# Tuning a minibinder against a DUF1801 protein

A tyrosine stands out from one of the target's strands, and the starting minibinder gathers an aspartate, a histidine and a tryptophan around it. That target is a DUF1801 domain-containing protein from the Terrabacteria group. All structures and binding effects here are computed, and none has been checked by experiment.

Target sequence: MAHETFEGIRDRMMPMLRLIASEYESRTPYGYPVVVDAVHEGTIGIEIDPSYALYIVANGPDIVADLYYRSSRTDARSSASREKFSGQPASDRRSLPPIPTDQALRNLIAEIMSRYNAQPGLIHITDS

Starting binder, 75 residues: GFPEPSPKNRRILERVALVLGGPDIDPEGQLDFVRRYRIAERISDREIIIESEKGRRYRVKMDRHNWILEAERLN

The tyrosine is target Tyr68. Each step mutates the running best binder, initially the starting design.

## Step 1

Q: What does V19F/H65L/I68T/L69T do? Binder Val19 rests on target Phe85 and Gly87, and binder His65 on target Tyr55 and Tyr68. Binder Ile68 and Leu69 border target Gly87.

A: Predicted affinity is far lower. No reliable pose emerges, so the cause stays open.

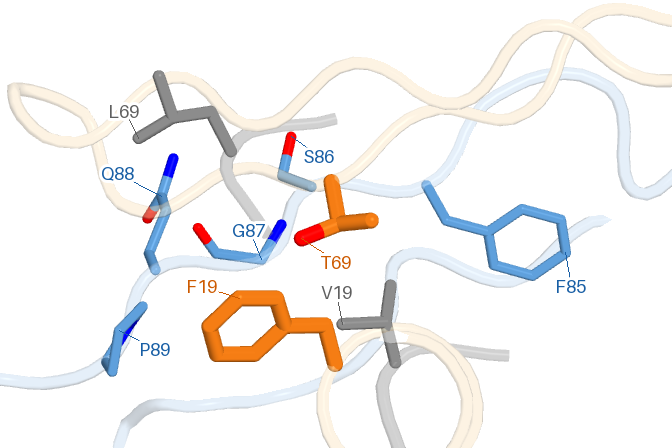
V19F/L69T overlaid on the earlier pose near target Phe85 and Gly87, with old side chains gray, new ones orange and target residues blue. Here and below, any dashes link polar atoms that lie close in one sampled model; a bond that most other predictions lack is treated as absent in the text.

## Step 2

Q: How does R10M/E14H/D63W/H65I fare? Binder Arg10 grazes target Tyr30, while binder Glu14, Asp63 and His65 hydrogen-bond to target Tyr32, Tyr68 and Asp66, respectively.

A: It is expected to hurt greatly. The new contacts are uncertain, but replacing several hydrogen-bonding groups together may be costly.

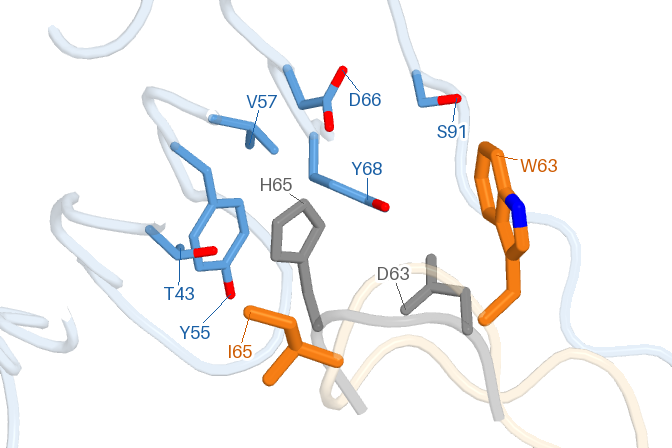
D63W/H65I on the earlier pose, beside target Tyr55, Asp66 and Tyr68.

## Step 3

Q: What follows from R11M/Q30G/R64E/W67Y? Binder Arg11 forms a salt bridge with target Glu47, and binder Trp67 nestles among target Tyr52, Tyr55, Tyr68 and Pro89. Binder Gln30 and Arg64 lie near target Pro50 and Arg93, respectively.

A: Predicted affinity falls sharply, with no dependable placement. Losing the salt bridge or the broad tryptophan ring could contribute.

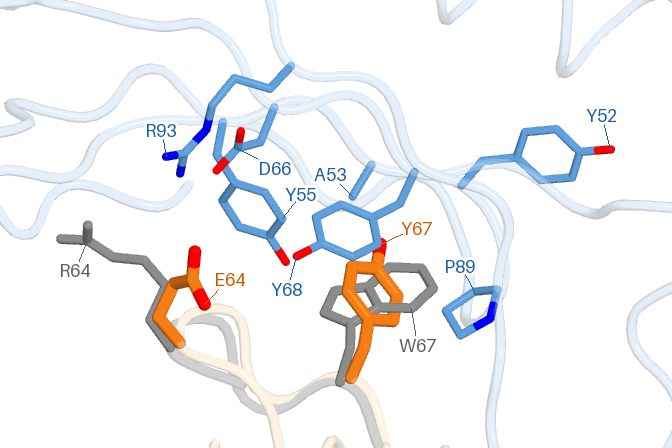
R64E/W67Y on the earlier pose, with target Tyr55, Tyr68 and Arg93.

## Step 4

Q: What about H65F alone? His65, in a binder loop, lies against target Tyr55 and Tyr68 and hydrogen-bonds to Asp66.

A: Predicted affinity is lower, and the pose is uncertain. Phenylalanine keeps a ring but cannot make that hydrogen bond, which may matter in this otherwise unchanged binder.

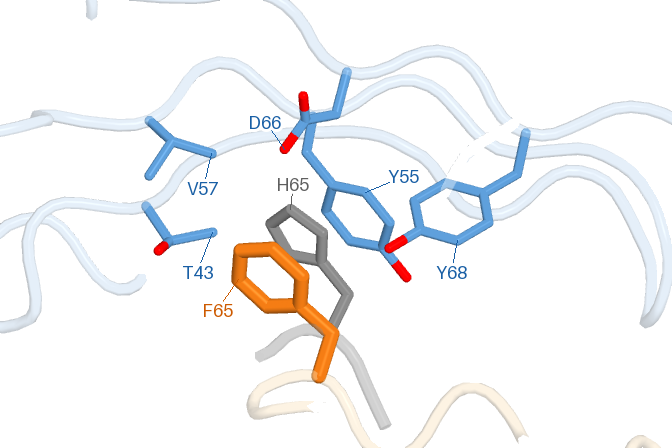
H65F beside target Tyr55, Asp66 and Tyr68.

## Step 5

Q: What happens with R10W/H65W? Tryptophans replace binder Arg10, which skims target Tyr30, and binder His65, the partner of target Asp66.

A: The pair is expected to hurt. Added aromatic bulk seems insufficient, though no trustworthy pose shows why.

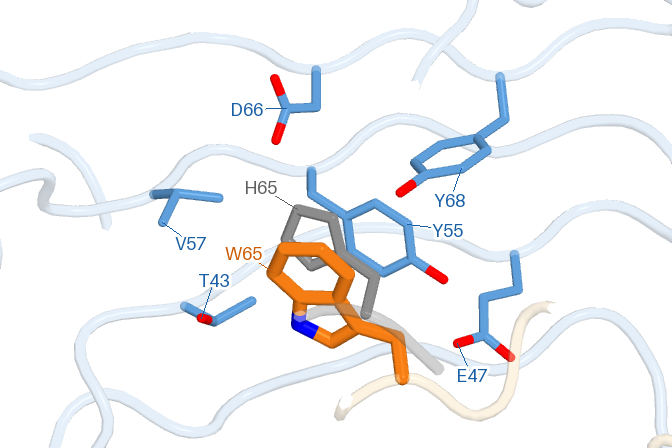
H65W near target Tyr55, Val57 and Tyr68.

## Step 6

Q: What is the effect of W67V/I68Q? Binder Trp67 packs widely and hydrogen-bonds to target Tyr55; its loop neighbor Ile68 brushes target Gly87 through Pro89.

A: Predicted affinity is much lower. The geometry is unresolved, but valine probably cannot fill the space tryptophan leaves. The glutamine's share is unknown.

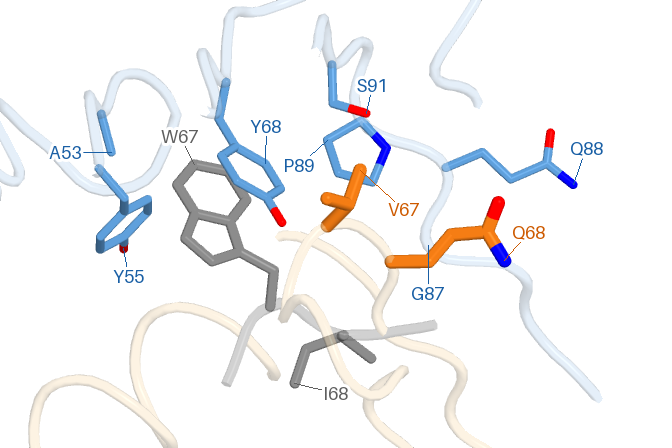
W67V/I68Q on the earlier pose, near target Tyr55, Tyr68 and Pro89.

## Step 7

Q: How does V19F/L20R/H65Q/A71Y compare? Binder Val19 and Leu20 cover target Phe85, whose backbone pairs with binder Ala71. Binder His65 meets target Tyr55, Asp66 and Tyr68.

A: It is expected to hurt. Bulk and charge around target Phe85 may be unwelcome, although the binder cannot be placed reliably.

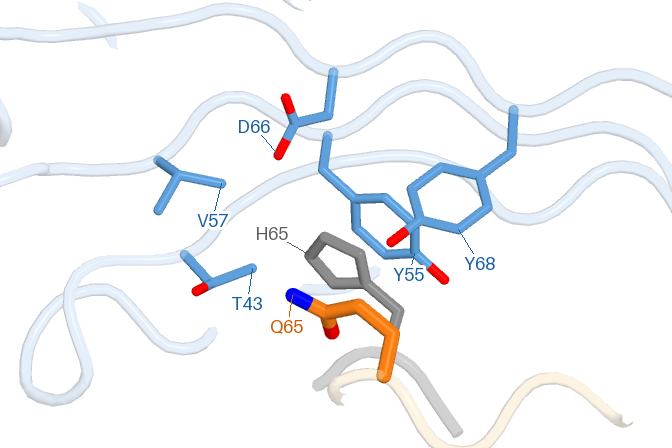
H65Q with target Tyr55, Asp66 and Tyr68.

## Step 8

Q: What comes of L18Q/D63E/E70G/E72W? Binder Leu18 touches target Pro50, and binder Asp63 bonds to target Tyr68. Target Lys84 forms a salt bridge with binder Glu70 and grazes binder Glu72.

A: Predicted affinity drops steeply, leaving no clear pose. Possible causes include lost nonpolar packing and a flexible glycine in the binder's pairing strand.

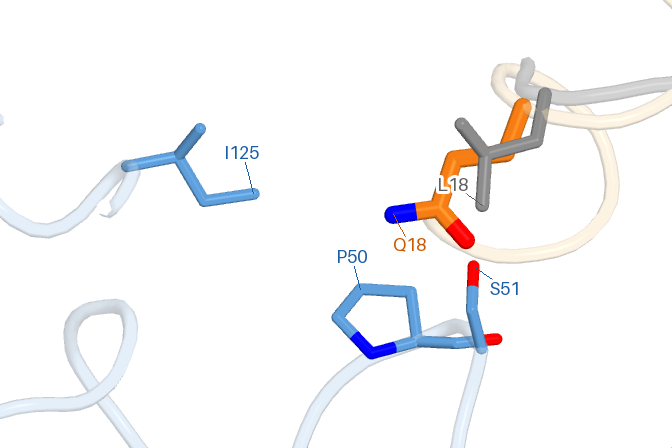
L18Q on the earlier pose, by target Pro50 and Ser51.

## Step 9

Q: What does R10G/D63E/E70K/E72Y do? Binder Arg10 and Asp63 meet target Tyr30 and Tyr68, respectively, while binder Glu70 and Glu72 adjoin target Lys84.

A: Predicted affinity is lower. Contacts are uncertain, but glycine may loosen the binder's first helix, and the new lysine may repel target Lys84.

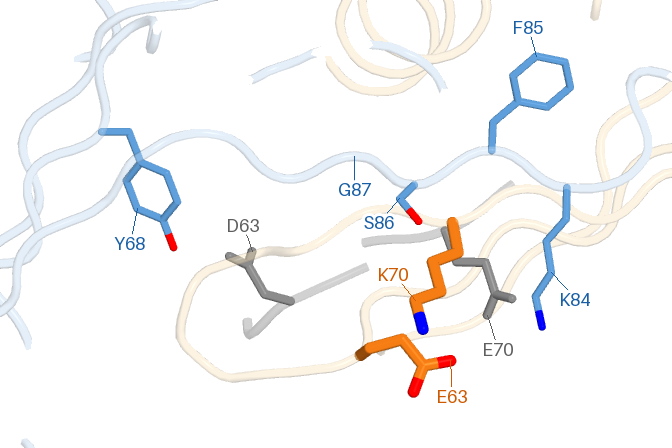
D63E/E70K on the earlier pose, with target Tyr68 and Lys84.

## Step 10

Q: And H65Y/W67Y/L69F/E72D? Binder His65 and Trp67 share target Tyr55 and Tyr68. Binder Leu69 pairs with target Gly87, and binder Glu72 skims target Glu83 and Lys84.

A: The set is expected to hurt badly and yields no settled pose. Tryptophan's removal is again a suspect, though never tested alone.

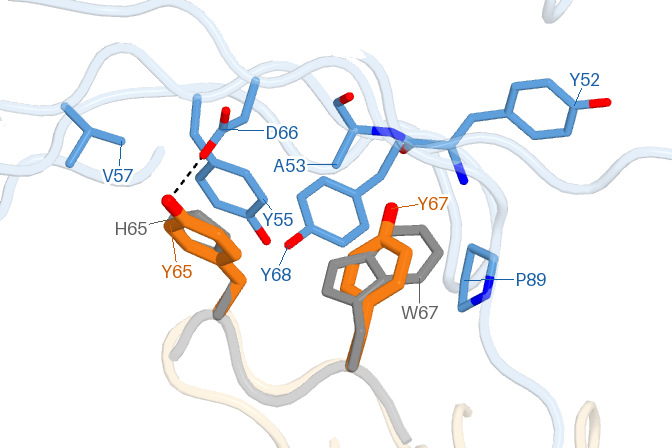
H65Y/W67Y among target Tyr52, Tyr55 and Tyr68.

## Step 11

Q: How does R11Y/E70Y fare? Binder Arg11 and Glu70 form salt bridges with target Glu47 and Lys84, respectively.

A: Predicted affinity is far lower, with the new contacts unknown. Neutral tyrosines cannot preserve either charge pair, but the two losses need not matter equally.

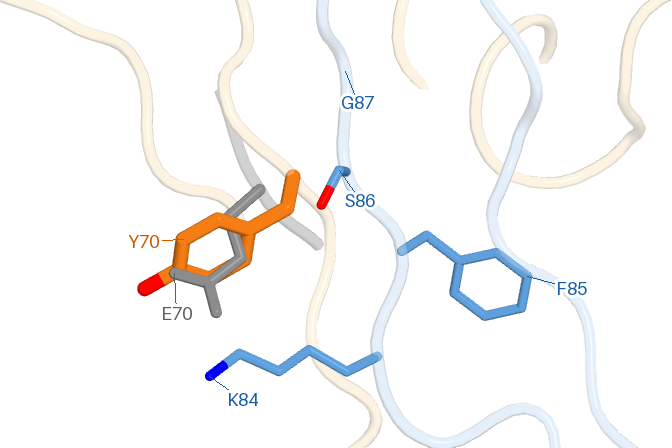
E70Y on the earlier pose, near target Lys84 and Phe85.

## Step 12

Q: What follows from L20R/L31P/L69K/A71K? Binder Leu20 rests on target Phe85, and binder Leu69 and Ala71 pair with the target's backbone. Binder Leu31 has no lasting contact.

A: These mutations are expected to hurt severely. No firm pose results; proline may disrupt the binder's second helix, and added positive charge may repel target Lys84.

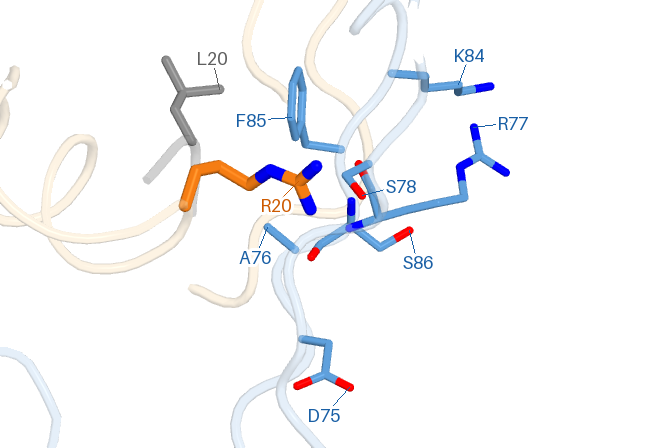
L20R on the earlier pose, beside target Arg77, Lys84 and Phe85.

## Step 13

Q: What does D63A do alone? Asp63, on the binder's third strand, touches and hydrogen-bonds to target Tyr68.

A: It lowers predicted affinity. Although the pose is doubtful, this isolated mutation suggests that aspartate's hydrogen bond is useful.

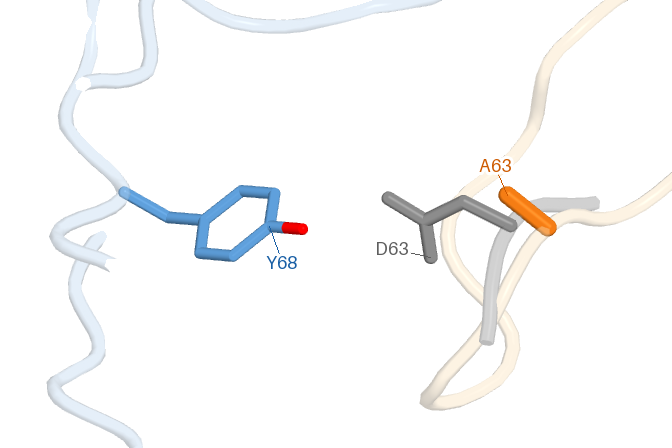
D63A next to target Tyr68.

## Step 14

Q: What happens with E14L/P23D/H65F/I68P? Binder Glu14 and His65 hydrogen-bond to target Tyr32 and Asp66, respectively. Binder Pro23 lacks a steady partner, and binder Ile68 brushes target Gly87 through Pro89.

A: Predicted affinity is far higher, and this becomes the running best. Binder Leu14 and Arg15 now press against target Pro50, while binder Phe65 contacts target Tyr55, Val57, Asp66 and Tyr68. Binder Asp23 and Pro68 touch only lightly. Binder Glu70 loses its salt bridge, and Trp67 its packing against target Tyr55.

Since H65F alone lowered predicted affinity, context appears to matter. New nonpolar packing or a proline-stiffened loop may contribute, but no single mutation can take the credit.

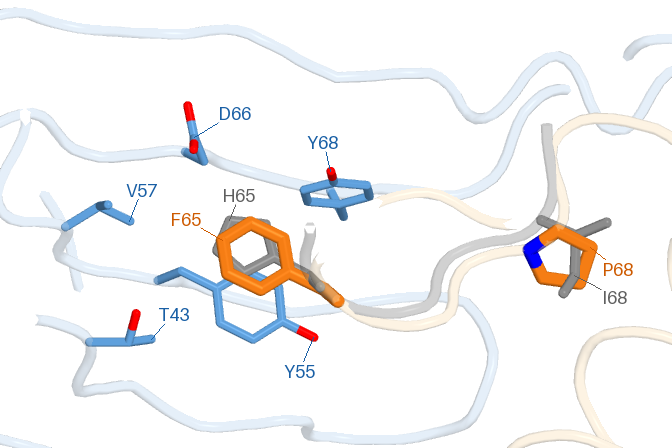
H65F/I68P with target Tyr55, Val57, Asp66 and Tyr68.

## Step 15

Q: How does R10I/R64W/P68Q/L69Y compare? Binder Arg10 now leans on target Tyr30, and binder Arg64 grazes target Glu41, Thr43 and Val57. Binder Pro68 and Leu69 border target Gly87.

A: It is expected to hurt greatly. Without a credible pose, crowding or a looser binder loop remain guesses.

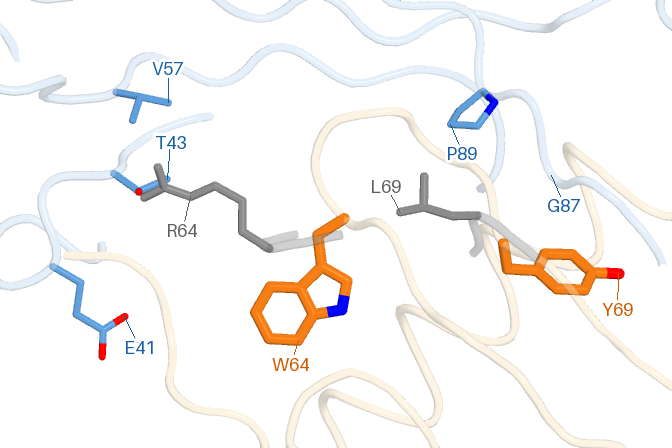
R64W/L69Y on the earlier pose, near target Thr43, Val57 and Gly87.

## Step 16

Q: What about N9D/Q30M? Binder Asn9 has no stable target contact, while Gln30, in the second helix, skims target Pro50 and Ile125.

A: The pair is expected to help and is carried forward. Binder Met30 settles against target Tyr30 and Pro50. Binder Leu18 and Leu31 gain target Ser51 and Tyr30, respectively, while binder Pro27 leaves target Ile125. Flexible, nonpolar methionine plausibly suits those rings better than glutamine, though N9D may also contribute.

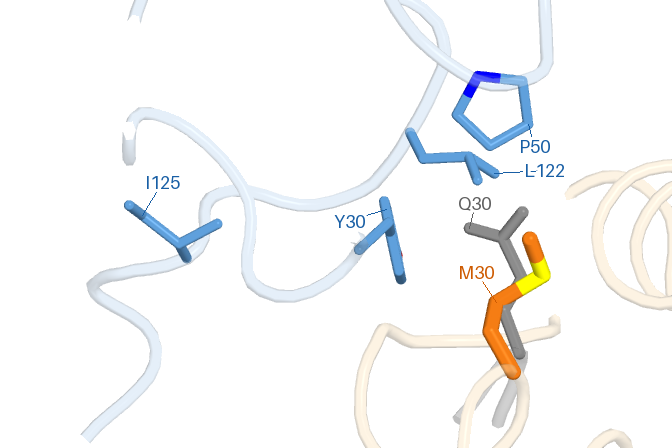
Q30M beside target Tyr30 and Pro50.

## Step 17

Q: What is the effect of L18A? Leu18, in the binder's first helix, sits against target Ser51.

A: Predicted affinity is lower, so leucine stays. Alanine scarcely reaches target Pro50 and Ser51, and packing elsewhere is both gained and lost. The longer side chain probably fills useful space.

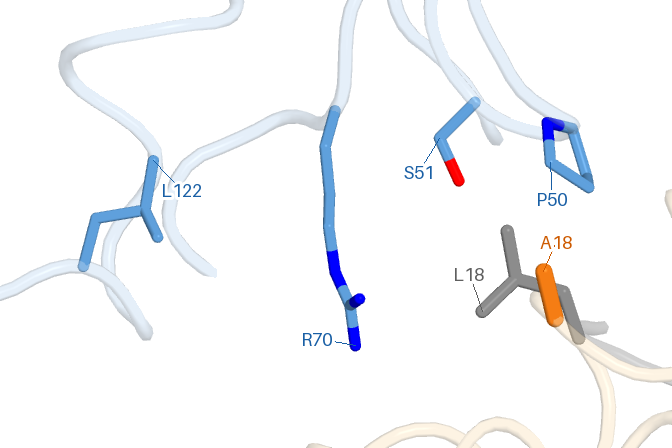
L18A near target Pro50, Ser51 and Arg70.

## Step 18

Q: What does G22D do? Gly22, in a binder loop, hydrogen-bonds through its backbone to target Arg70.

A: Predicted affinity is higher, and the mutation is kept. The pose shifts, with binder Asp22 only grazing target Arg73. Binder Val19 trades target Gly87 for Arg70 and Phe85, and the backbone of binder Pro68 bonds to target Arg70. Binder Leu20 and Tyr58 leave target Phe85. Negative charge may suit this arginine-rich region, but aspartate's own contacts do not explain the gain.

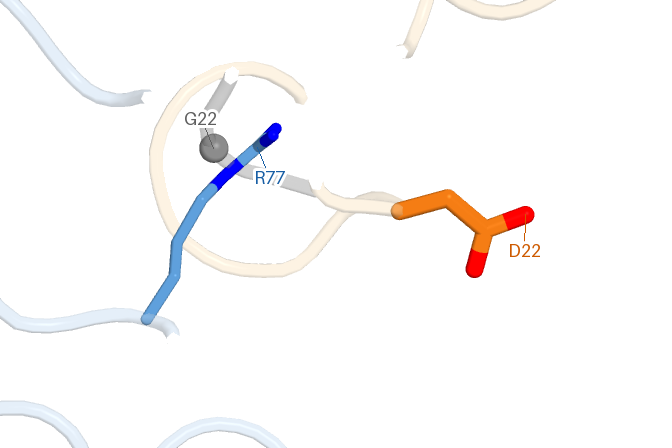
G22D near target Arg77, with the old binder overlaid on the new pose.

## The resulting design

The overall best carries N9D/E14L/G22D/P23D/Q30M/H65F/I68P. Its interface is confidently modeled, and its predicted affinity is far above the start's.

Final sequence: GFPEPSPKDRRILLRVALVLGDDDIDPEGMLDFVRRYRIAERISDREIIIESEKGRRYRVKMDRFNWPLEAERLN

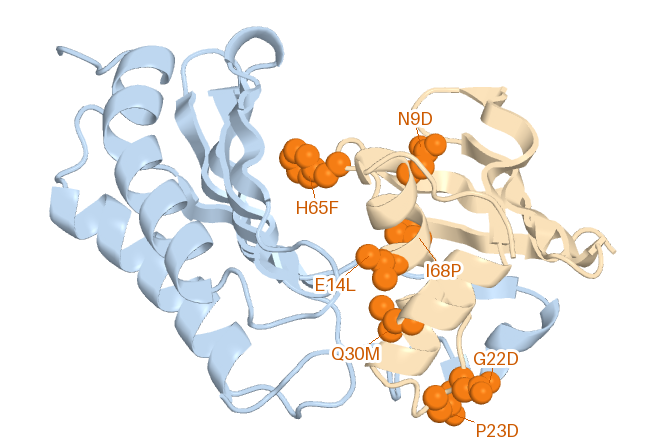
The final complex, with the target pale blue, the binder pale orange and side chains that differ from the start as orange spheres.

## What this target wants

On the binder's helices, the predictions favor positive Arg11 and Arg15 opposite target Glu47, and nonpolar Leu14 and Met30 against target Tyr30 and Pro50. Binder Leu18 supplies reach toward target Ser51, and binder Val19 covers target Arg70 and Phe85. In the following loop, binder position 22 does better with aspartate than glycine.

Around target Tyr68, they favor a short hydrogen-bond acceptor at binder position 63 and a broad tryptophan at 67. Binder Phe65 is supported only in combination, having arrived with Leu14, Asp23 and Pro68. Binder Leu69, Ala71 and Arg73 provide backbone pairing with target Gly87, Phe85 and Glu83.

The predictions argue against trimming binder Leu18 or Asp63 to alanine. Less directly, since the evidence comes from combined mutations, they discourage replacing binder Arg11 or Trp67, or loading the pairing strand with bulky or positive side chains.